Target: ferric uptake regulation protein from an Acidobacteriota bacterium.

Target sequence: MHPPLATSLKVPPAGEENAQFRALLRRDGLRMTPERSIILEEIFKVEGHFQPDDLLVRFRTNGVRISRATIYRTLDLLVSCGLVRREIFTGGVHYERAHDVEGHAHHDHLVCISCSAIFEFHNSEIERLQEVVCREFDFEPHSHSHQISGLCAGCRQRAAAV

Starting minibinder: MRELLEKILEPGFTEEEFWEVYNEMREIVKEAMQGNYPYPELYNYFKDEDDFSTFLTDFADNYPSEEFLDEVRRLLQ

Modelled complex:
Amino acid sequence: MHPPLATSLKVPPAGEENAQFRALLRRDGLRMTPERSIILEEIFKVEGHFQPDDLLVRFRTNGVRISRATIYRTLDLLVSCGLVRREIFTGGVHYERAHDVEGHAHHDHLVCISCSAIFEFHNSEIERLQEVVCREFDFEPHSHSHQISGLCAGCRQRAAAV
Amino acid sequence: MRELLEKILEPGFTEEEFWEVYNEMREIVKEAMQGNYPYPELYNYFKDEDDFSTFLTDFADNYPSEEFLDEVRRLLQ
């Protein structure tokens, strides 16, 4: 018999994100439909980056029918309210939660230009230096995105073997 | 389905009535996705389940704009 309680405590509380999304929807005269609630919940199950078609496949596998148009519209809204970040990588447009289960921002990436692999990183010294730069310009930061393009270890090994 | 679309066009359509219609249409999509077609006239209005799902999103986002209401009127013709 499987215990009914299997949810990890490190999953972010949906209440704050749900409330934030509902507030944006209300401000814009839009409604929180069951489809939008389903999309929001599924995004919080995805680790790392995803594309809209990844969600479409997950829904079809689970017998949920939500159109591509609805997924794209909902992702645009989630980006607008800051719950999801849209990034352009070599392999195309990707999305990810703006913060992990512990509230850390997801905005620093290494991107392999050969195989399109994406590696998330966080470095507190880089974050500190960004703050120093902002202070030097008397600049109020709201967000940042740091992308380093290059070759992953695997692709570097293949290039060295040529 | 015709009755639901006609209700959307009625003057004084309330937010409570919006959700009643929305949820009824949503149940029709759910039944159609399971291969149970108790509403065969659904496909007189919509190409497939994805088209209907998109309409539900348009309903939630765009009601009561005239552009959306014109779309409903076209569906009823």

All structures and binding effects described here are computational predictions, not measurements.

## Phe18Glu

As for Phe18Glu, the binder is predicted to end up binding far worse than the starting design. In the binder's second helix, Phe18 lies against Arg31, a loop residue of the target. Glutamate could in principle pair with that arginine, yet the mutant cannot be placed on the target with confidence. The likely inference is that the broad, nonpolar ring matters more here than an opposite charge. The starting design remains the current lead.

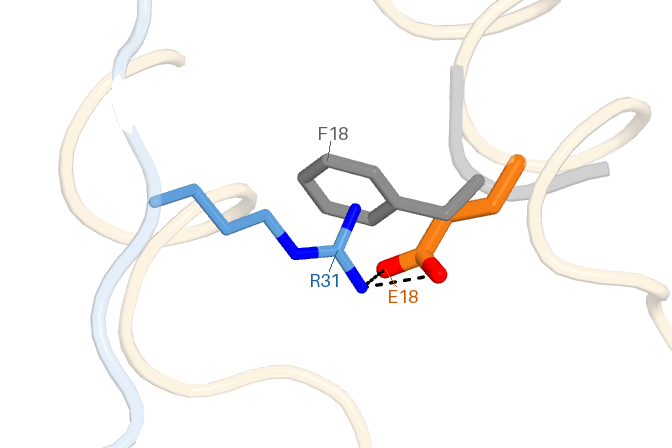
Phe18Glu beside target Arg31, with the old side chain in gray, the new one in orange and the target residue in blue. These views use one predicted model apiece and draw its polar contacts as dashes; the discussion ignores those that don't recur across predictions.

## Phe52Leu

After Phe52Leu, the binder is expected to gain affinity over the current lead. Neither side chain at this position in the fourth helix touches the target consistently. Elsewhere, binder Val29 and Asp50 come to rest on target Arg65, and binder Met33 reaches target Gly63, while the salt bridge from binder Asp61 to target Arg73 is lost. The smaller leucine may let the helices settle differently against the Arg65 loop. This mutant becomes the current lead.

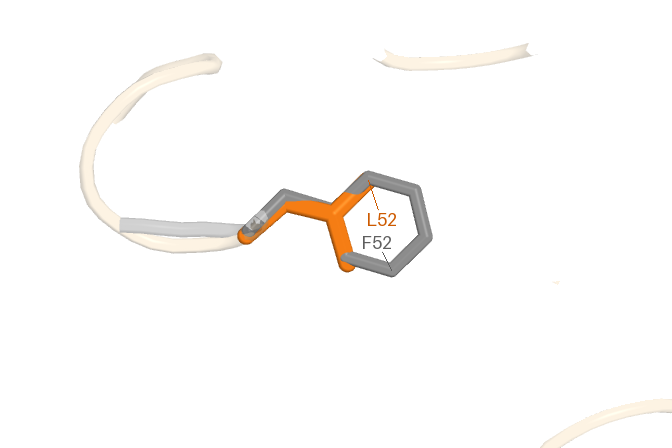
Phe52Leu, with no target residue near enough to draw.

## Ser53Asn

With Ser53Asn in place, the binder roughly matches the current lead in predicted affinity. Ser53, in the fourth helix, hydrogen-bonds to the backbone of target Ser67. Asparagine keeps that bond, adds others to the target's Arg65 backbone, Ser67 and Thr70, and leans on Ile66 and Ser67. The extra bonds may only repay the cost of taking water away from the amide. Ser53 stays.

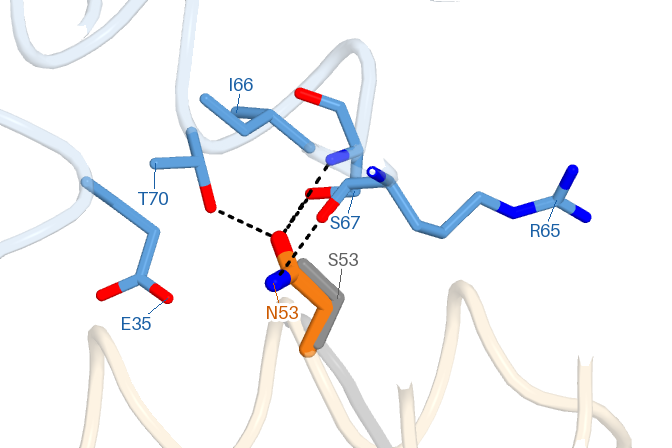
Ser53Asn with target Glu35, Arg65, Ile66, Ser67 and Thr70.

## Phe18Asp

Phe18Asp renders the binder far less potent at binding the target in the model. The phenyl ring that covers target Arg31 gives way to a short acid, and no reliable complex emerges. As with glutamate, negative charge appears to be a poor substitute for nonpolar surface. Phe18 is retained.

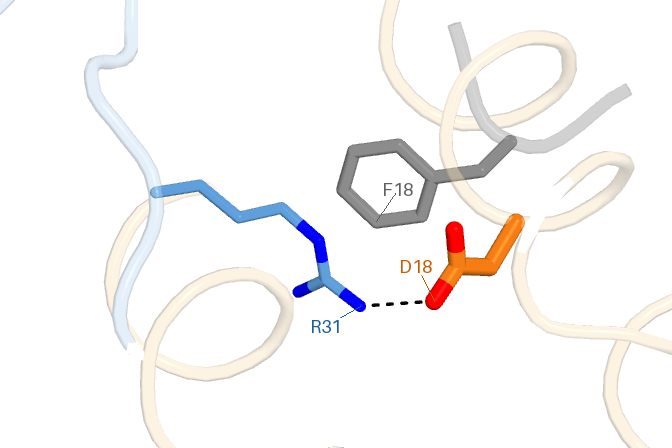
Phe18Asp next to target Arg31.

## Asn36Lys/Leu56Met

The Asn36Lys/Leu56Met mutant's predicted grip on the target is tighter than before. Binder position 36 is in a loop and has no lasting target contact with either residue. In the fourth helix, Leu56 also has none, whereas the longer, more flexible methionine just grazes target Glu35. Binder Tyr22 now packs against Glu35 as well, and binder Asp50 slips off target Arg65.

A snugger fit around Glu35 is a plausible cause, but neither swap is tested alone, so neither can take the credit. Both are carried into the current lead.

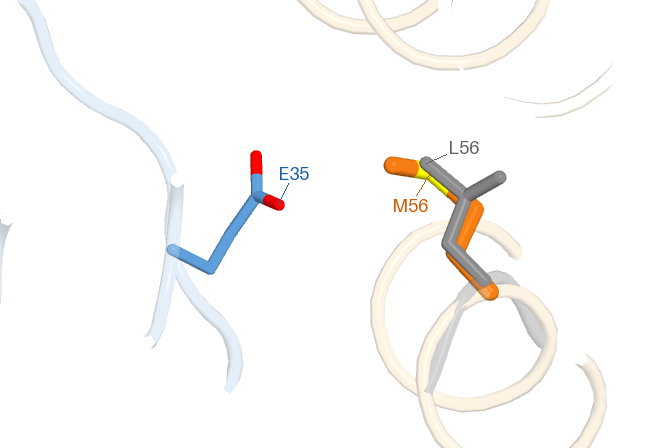
Leu56Met near target Glu35.

## Arg26Lys/Tyr63Asn

Against the current lead, the Arg26Lys/Tyr63Asn mutant loses heavily on computed affinity. Arg26, in the binder's second helix, rests on target Pro34 and Glu35 and forms a salt bridge with the latter. Binder Tyr63, in a loop, only brushes target Arg31. With both replaced, the binding mode becomes uncertain.

Lysine keeps the charge but lacks arginine's flat guanidinium group, and asparagine removes a ring that may support the binder's fold. Either change or both could be responsible, and neither is kept.

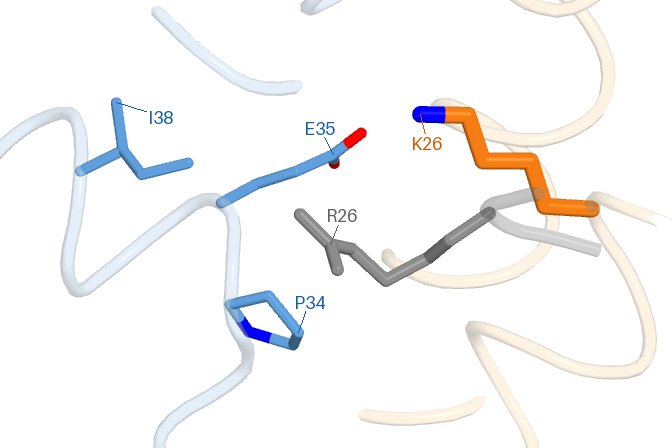
Arg26Lys with target Pro34, Glu35 and Ile38.

## Thr54Asp

As for Thr54Asp, the binder ends up binding worse in the prediction. Threonine and aspartate at this fourth-helix position both hydrogen-bond to target Ser67, so the losses lie elsewhere. Binder Ser53 lets go of the Ser67 backbone, binder Asp58 loses its salt bridge to target Arg73, and binder Tyr22 no longer packs on target Glu35. Another acid on an already acidic helix may shift how it sits. The current lead keeps Thr54.

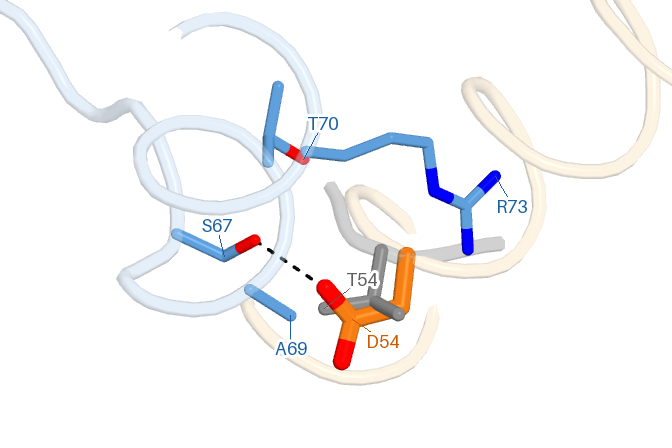
Thr54Asp with target Ser67, Ala69, Thr70 and Arg73.

## Asp61Arg

After Asp61Arg, the binder is predicted to show a large loss in affinity relative to the current lead. Asp61, in the fourth helix, sits against target Leu30 and forms a salt bridge with target Arg36. The mutant has no dependable docked position. Reversing the charge probably turns attraction into repulsion, while adding bulk to a site flanked by the target's arginines. The swap is dropped.

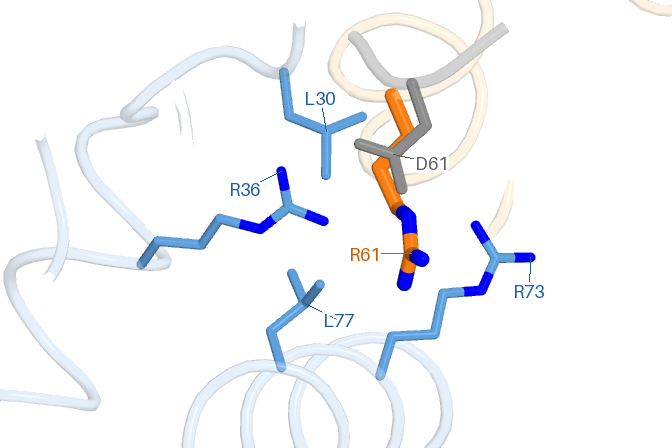
Asp61Arg, laid onto the earlier design's pose, with target Leu30, Arg36, Arg73 and Leu77.

## Phe18His

With Phe18His in place, the binder falls far short of the current lead in modelled binding. Histidine offers target Arg31 a ring, but a smaller and more polar one, and again the complex cannot be modelled with confidence. Together with the glutamate and aspartate mutants, this suggests that position 18 needs a large hydrophobic side chain, whether to cover Arg31, to brace the binder's own helices, or both. Phe18 stays.

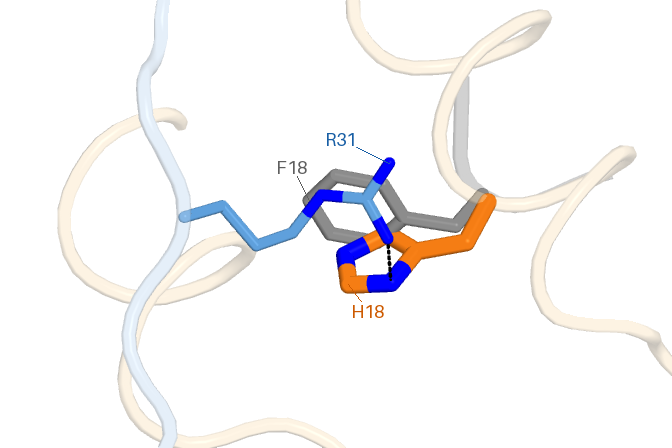
Phe18His beside target Arg31.

## Met33Asn

Met33Asn is predicted to render the binder more potent at binding the target. Binder Met33, in the second helix, lies along the target loop formed by Gly63, Val64 and Arg65. Asparagine gives up the packing on Gly63 and Val64 but still rests on Arg65, and it hydrogen-bonds to both Arg65 and the Gly63 backbone. A short amide seems to suit this loop's polar groups better than methionine's greasy chain does. The swap joins the current lead.

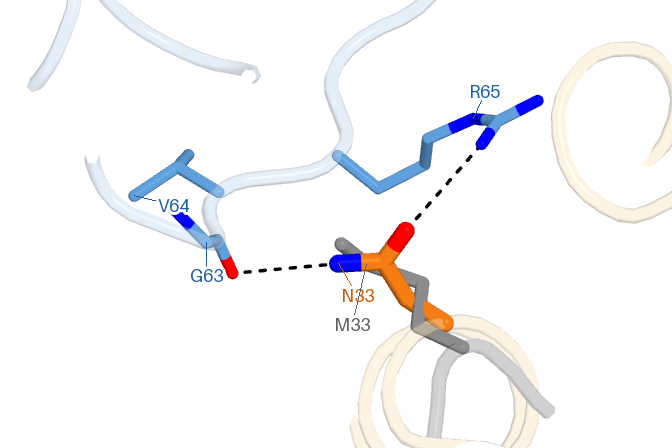
Met33Asn with target Gly63, Val64 and Arg65.

## Glu41Asp

The Glu41Asp mutant's modelled grip on the target is essentially no tighter or looser than before. Position 41 is in the binder's third helix, where neither acid engages the target. Shortening the side chain while keeping its charge apparently matters little, and the current lead is unchanged.

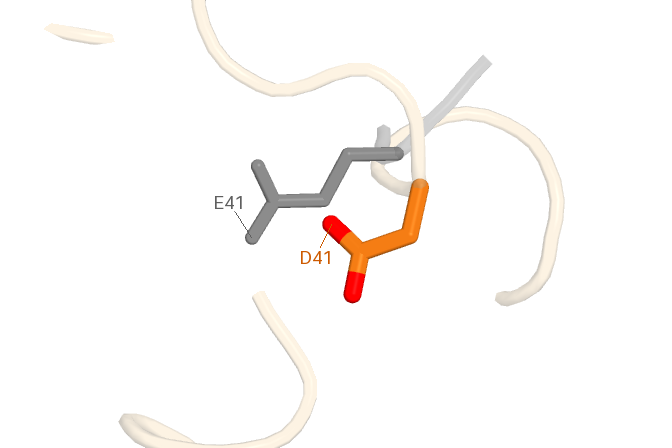
Glu41Asp, with no target residue within drawing range.

## Gln34Glu

Against the current lead, the Gln34Glu mutant about ties on predicted affinity. Although it neighbors Asn33 in the binder's second helix, position 34 makes no steady target contact as an amide or an acid. The salt bridge between binder Asp61 and target Arg73 returns without a clear benefit, suggesting that this pairing is not decisive. Gln34 is retained.

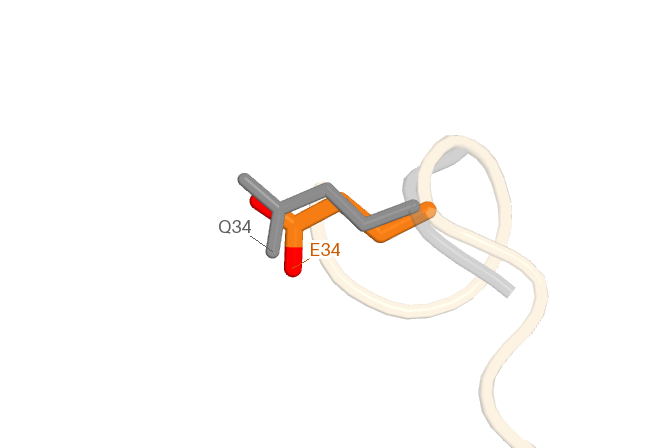
Gln34Glu, with no target residue close enough to show.

## Thr14Ser

As for Thr14Ser, the binder is expected to bind about as well as before. The swap removes a methyl group and keeps the hydroxyl in a binder loop just ahead of the second helix. Neither residue holds on to the target, which fits the neutral result. The swap is not adopted.

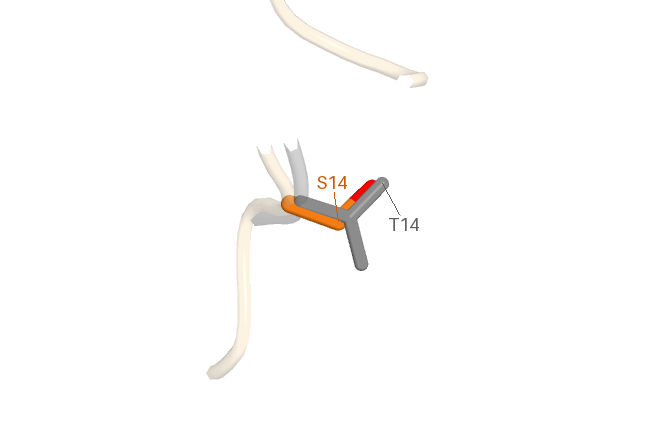
Thr14Ser, with no target residue drawn nearby.

## Tyr39Asp

After Tyr39Asp, the binder shows approximate parity with the current lead in computed affinity. This position in the third helix has no persistent target contact before or after. Exchanging a ring for an acid is costly at position 18 but tolerated here, presumably because the interface does not rely on this ring. Tyr39 stays.

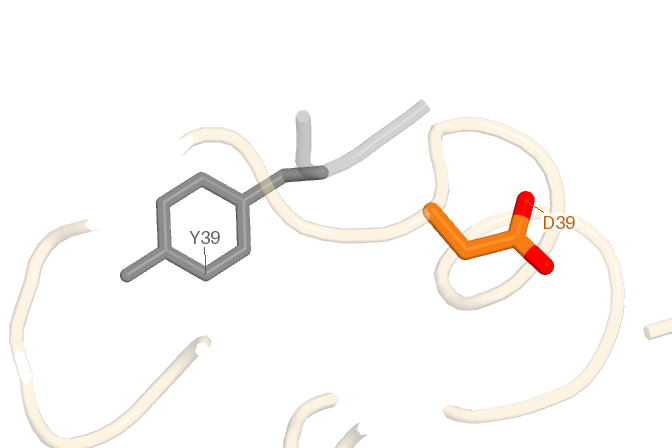
Tyr39Asp, with the old binder laid onto the new pose and no target residue near enough to draw.

## Asp51Glu

With Asp51Glu in place, the binder is predicted to perform much like the current lead. Position 51 belongs to the fourth helix, which carries much of the interface, but aspartate here finds no steady partner on the target. Glutamate's extra reach finds none either, and Asp51 is kept.

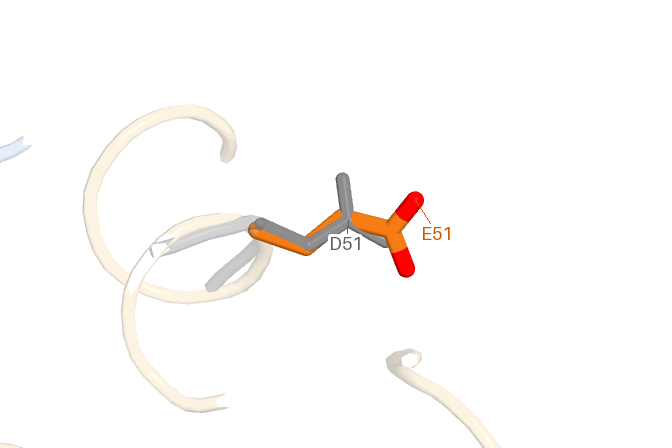
Asp51Glu, with no target residue in drawing range.

## Pro38Ser

Pro38Ser leaves the binder's predicted potency about where it was. Serine should allow more backbone freedom than proline in the binder loop before the third helix, but neither residue makes lasting contact with the target. Any added flexibility seems to have little effect on binding, and the current lead stands.

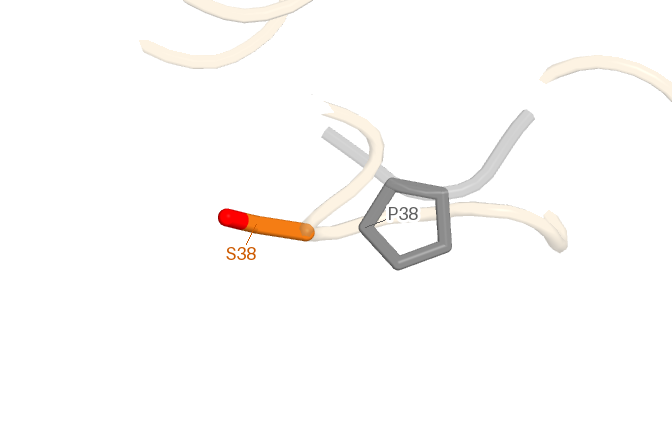
Pro38Ser, with the old binder laid onto the new pose and no target residue close enough to show.

## Tyr22Ala

The Tyr22Ala mutant's grip on the target is computed to be far looser than before. From the second helix, Tyr22 packs against target Thr33 and Glu35 and hydrogen-bonds to Glu35. Alanine has neither the ring nor the hydroxyl, and the mutant finds no convincing position on the target. Tyrosine therefore looks like an anchor, although this swap cannot separate the value of its packing from that of its hydrogen bond. Tyr22 stays.

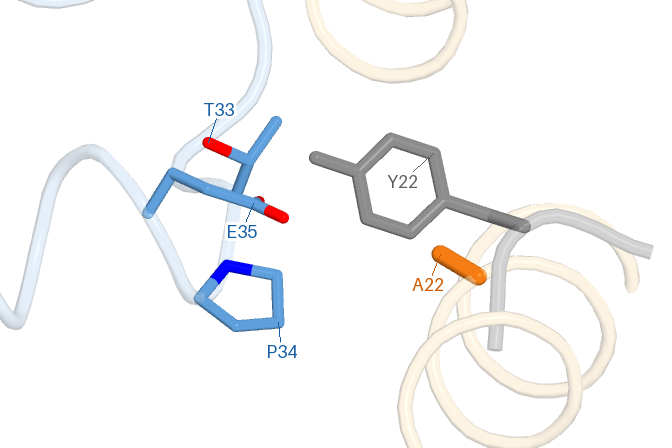
Tyr22Ala with target Thr33, Pro34 and Glu35.

## Arg26Asn

Against the current lead, the Arg26Asn mutant loses on predicted affinity. Where arginine packs on target Pro34 and Glu35 and pairs with the Glu35 charge, the short, neutral asparagine only skims them. The lost reach and salt bridge probably explain the decline. Because this mutant still docks, the larger loss with Arg26Lys/Tyr63Asn may owe something to the Tyr63 swap, though lysine alone is untested. Arg26 is retained.

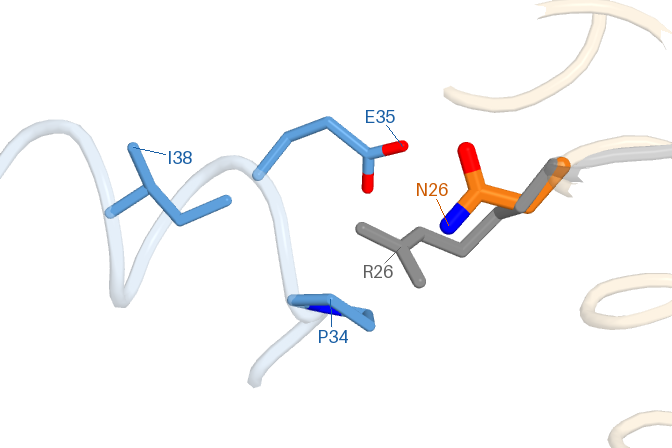
Arg26Asn with target Pro34, Glu35 and Ile38.

## Final design

The best design overall carries Met33Asn/Asn36Lys/Phe52Leu/Leu56Met. It is predicted to bind far better than the starting design, with a confidently modelled interface.

Final sequence: MRELLEKILEPGFTEEEFWEVYNEMREIVKEANQGKYPYPELYNYFKDEDDLSTFMTDFADNYPSEEFLDEVRRLLQ

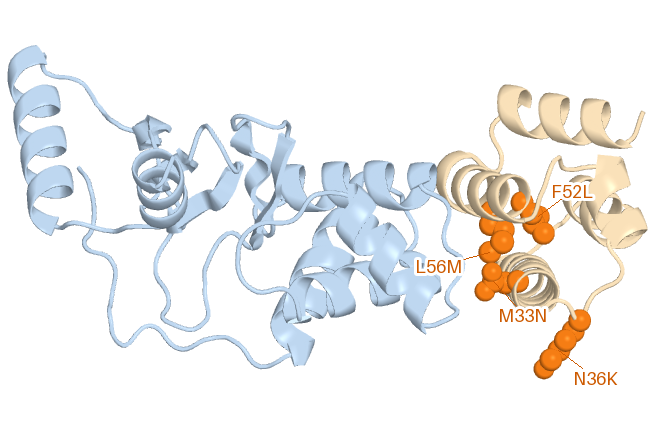
The whole final complex, with the target in pale blue, the binder in pale orange and the side chains that differ from the start as orange spheres.

## What this target wants

Along the target stretch from Arg31 to Glu35, the predictions favor large side chains on the binder's second helix: a hydrophobic ring at 18 against Arg31, tyrosine at 22 against Thr33 and Glu35, and arginine at 26 to reach Pro34 and Glu35. Binder Glu15, Trp19 and the backbone of Ala60 also hold Arg31, though none is varied here. Farther along the helix, asparagine is favored over methionine at 33, where it hydrogen-bonds to the target's Gly63–Arg65 loop beside binder Val29.

On the fourth helix, the models favor acids facing the target's arginines. Asp61 pairs with Arg36 and, in the final complex, Glu49 with Arg65, Asp50 with Arg60 and Arg65, and Asp58 with Arg73. Of these acids, only Asp61 is tested by a swap. Between them, the small polar Ser53, Thr54 and Thr57 hydrogen-bond to target Ser67 and Thr70, and asparagine does about as well at 53. Leucine at 52 helps without a steady contact of its own, and Lys36 and Met56 are supported only as a pair.

The predictions argue against polar or charged replacements for Phe18, shorter side chains at 22 or 26, the Arg26Lys/Tyr63Asn combination, aspartate at 54 and a positive charge at 61. The swaps tried at binder positions 14, 34, 38, 39, 41 and 51, which lack steady target contacts, make little predicted difference.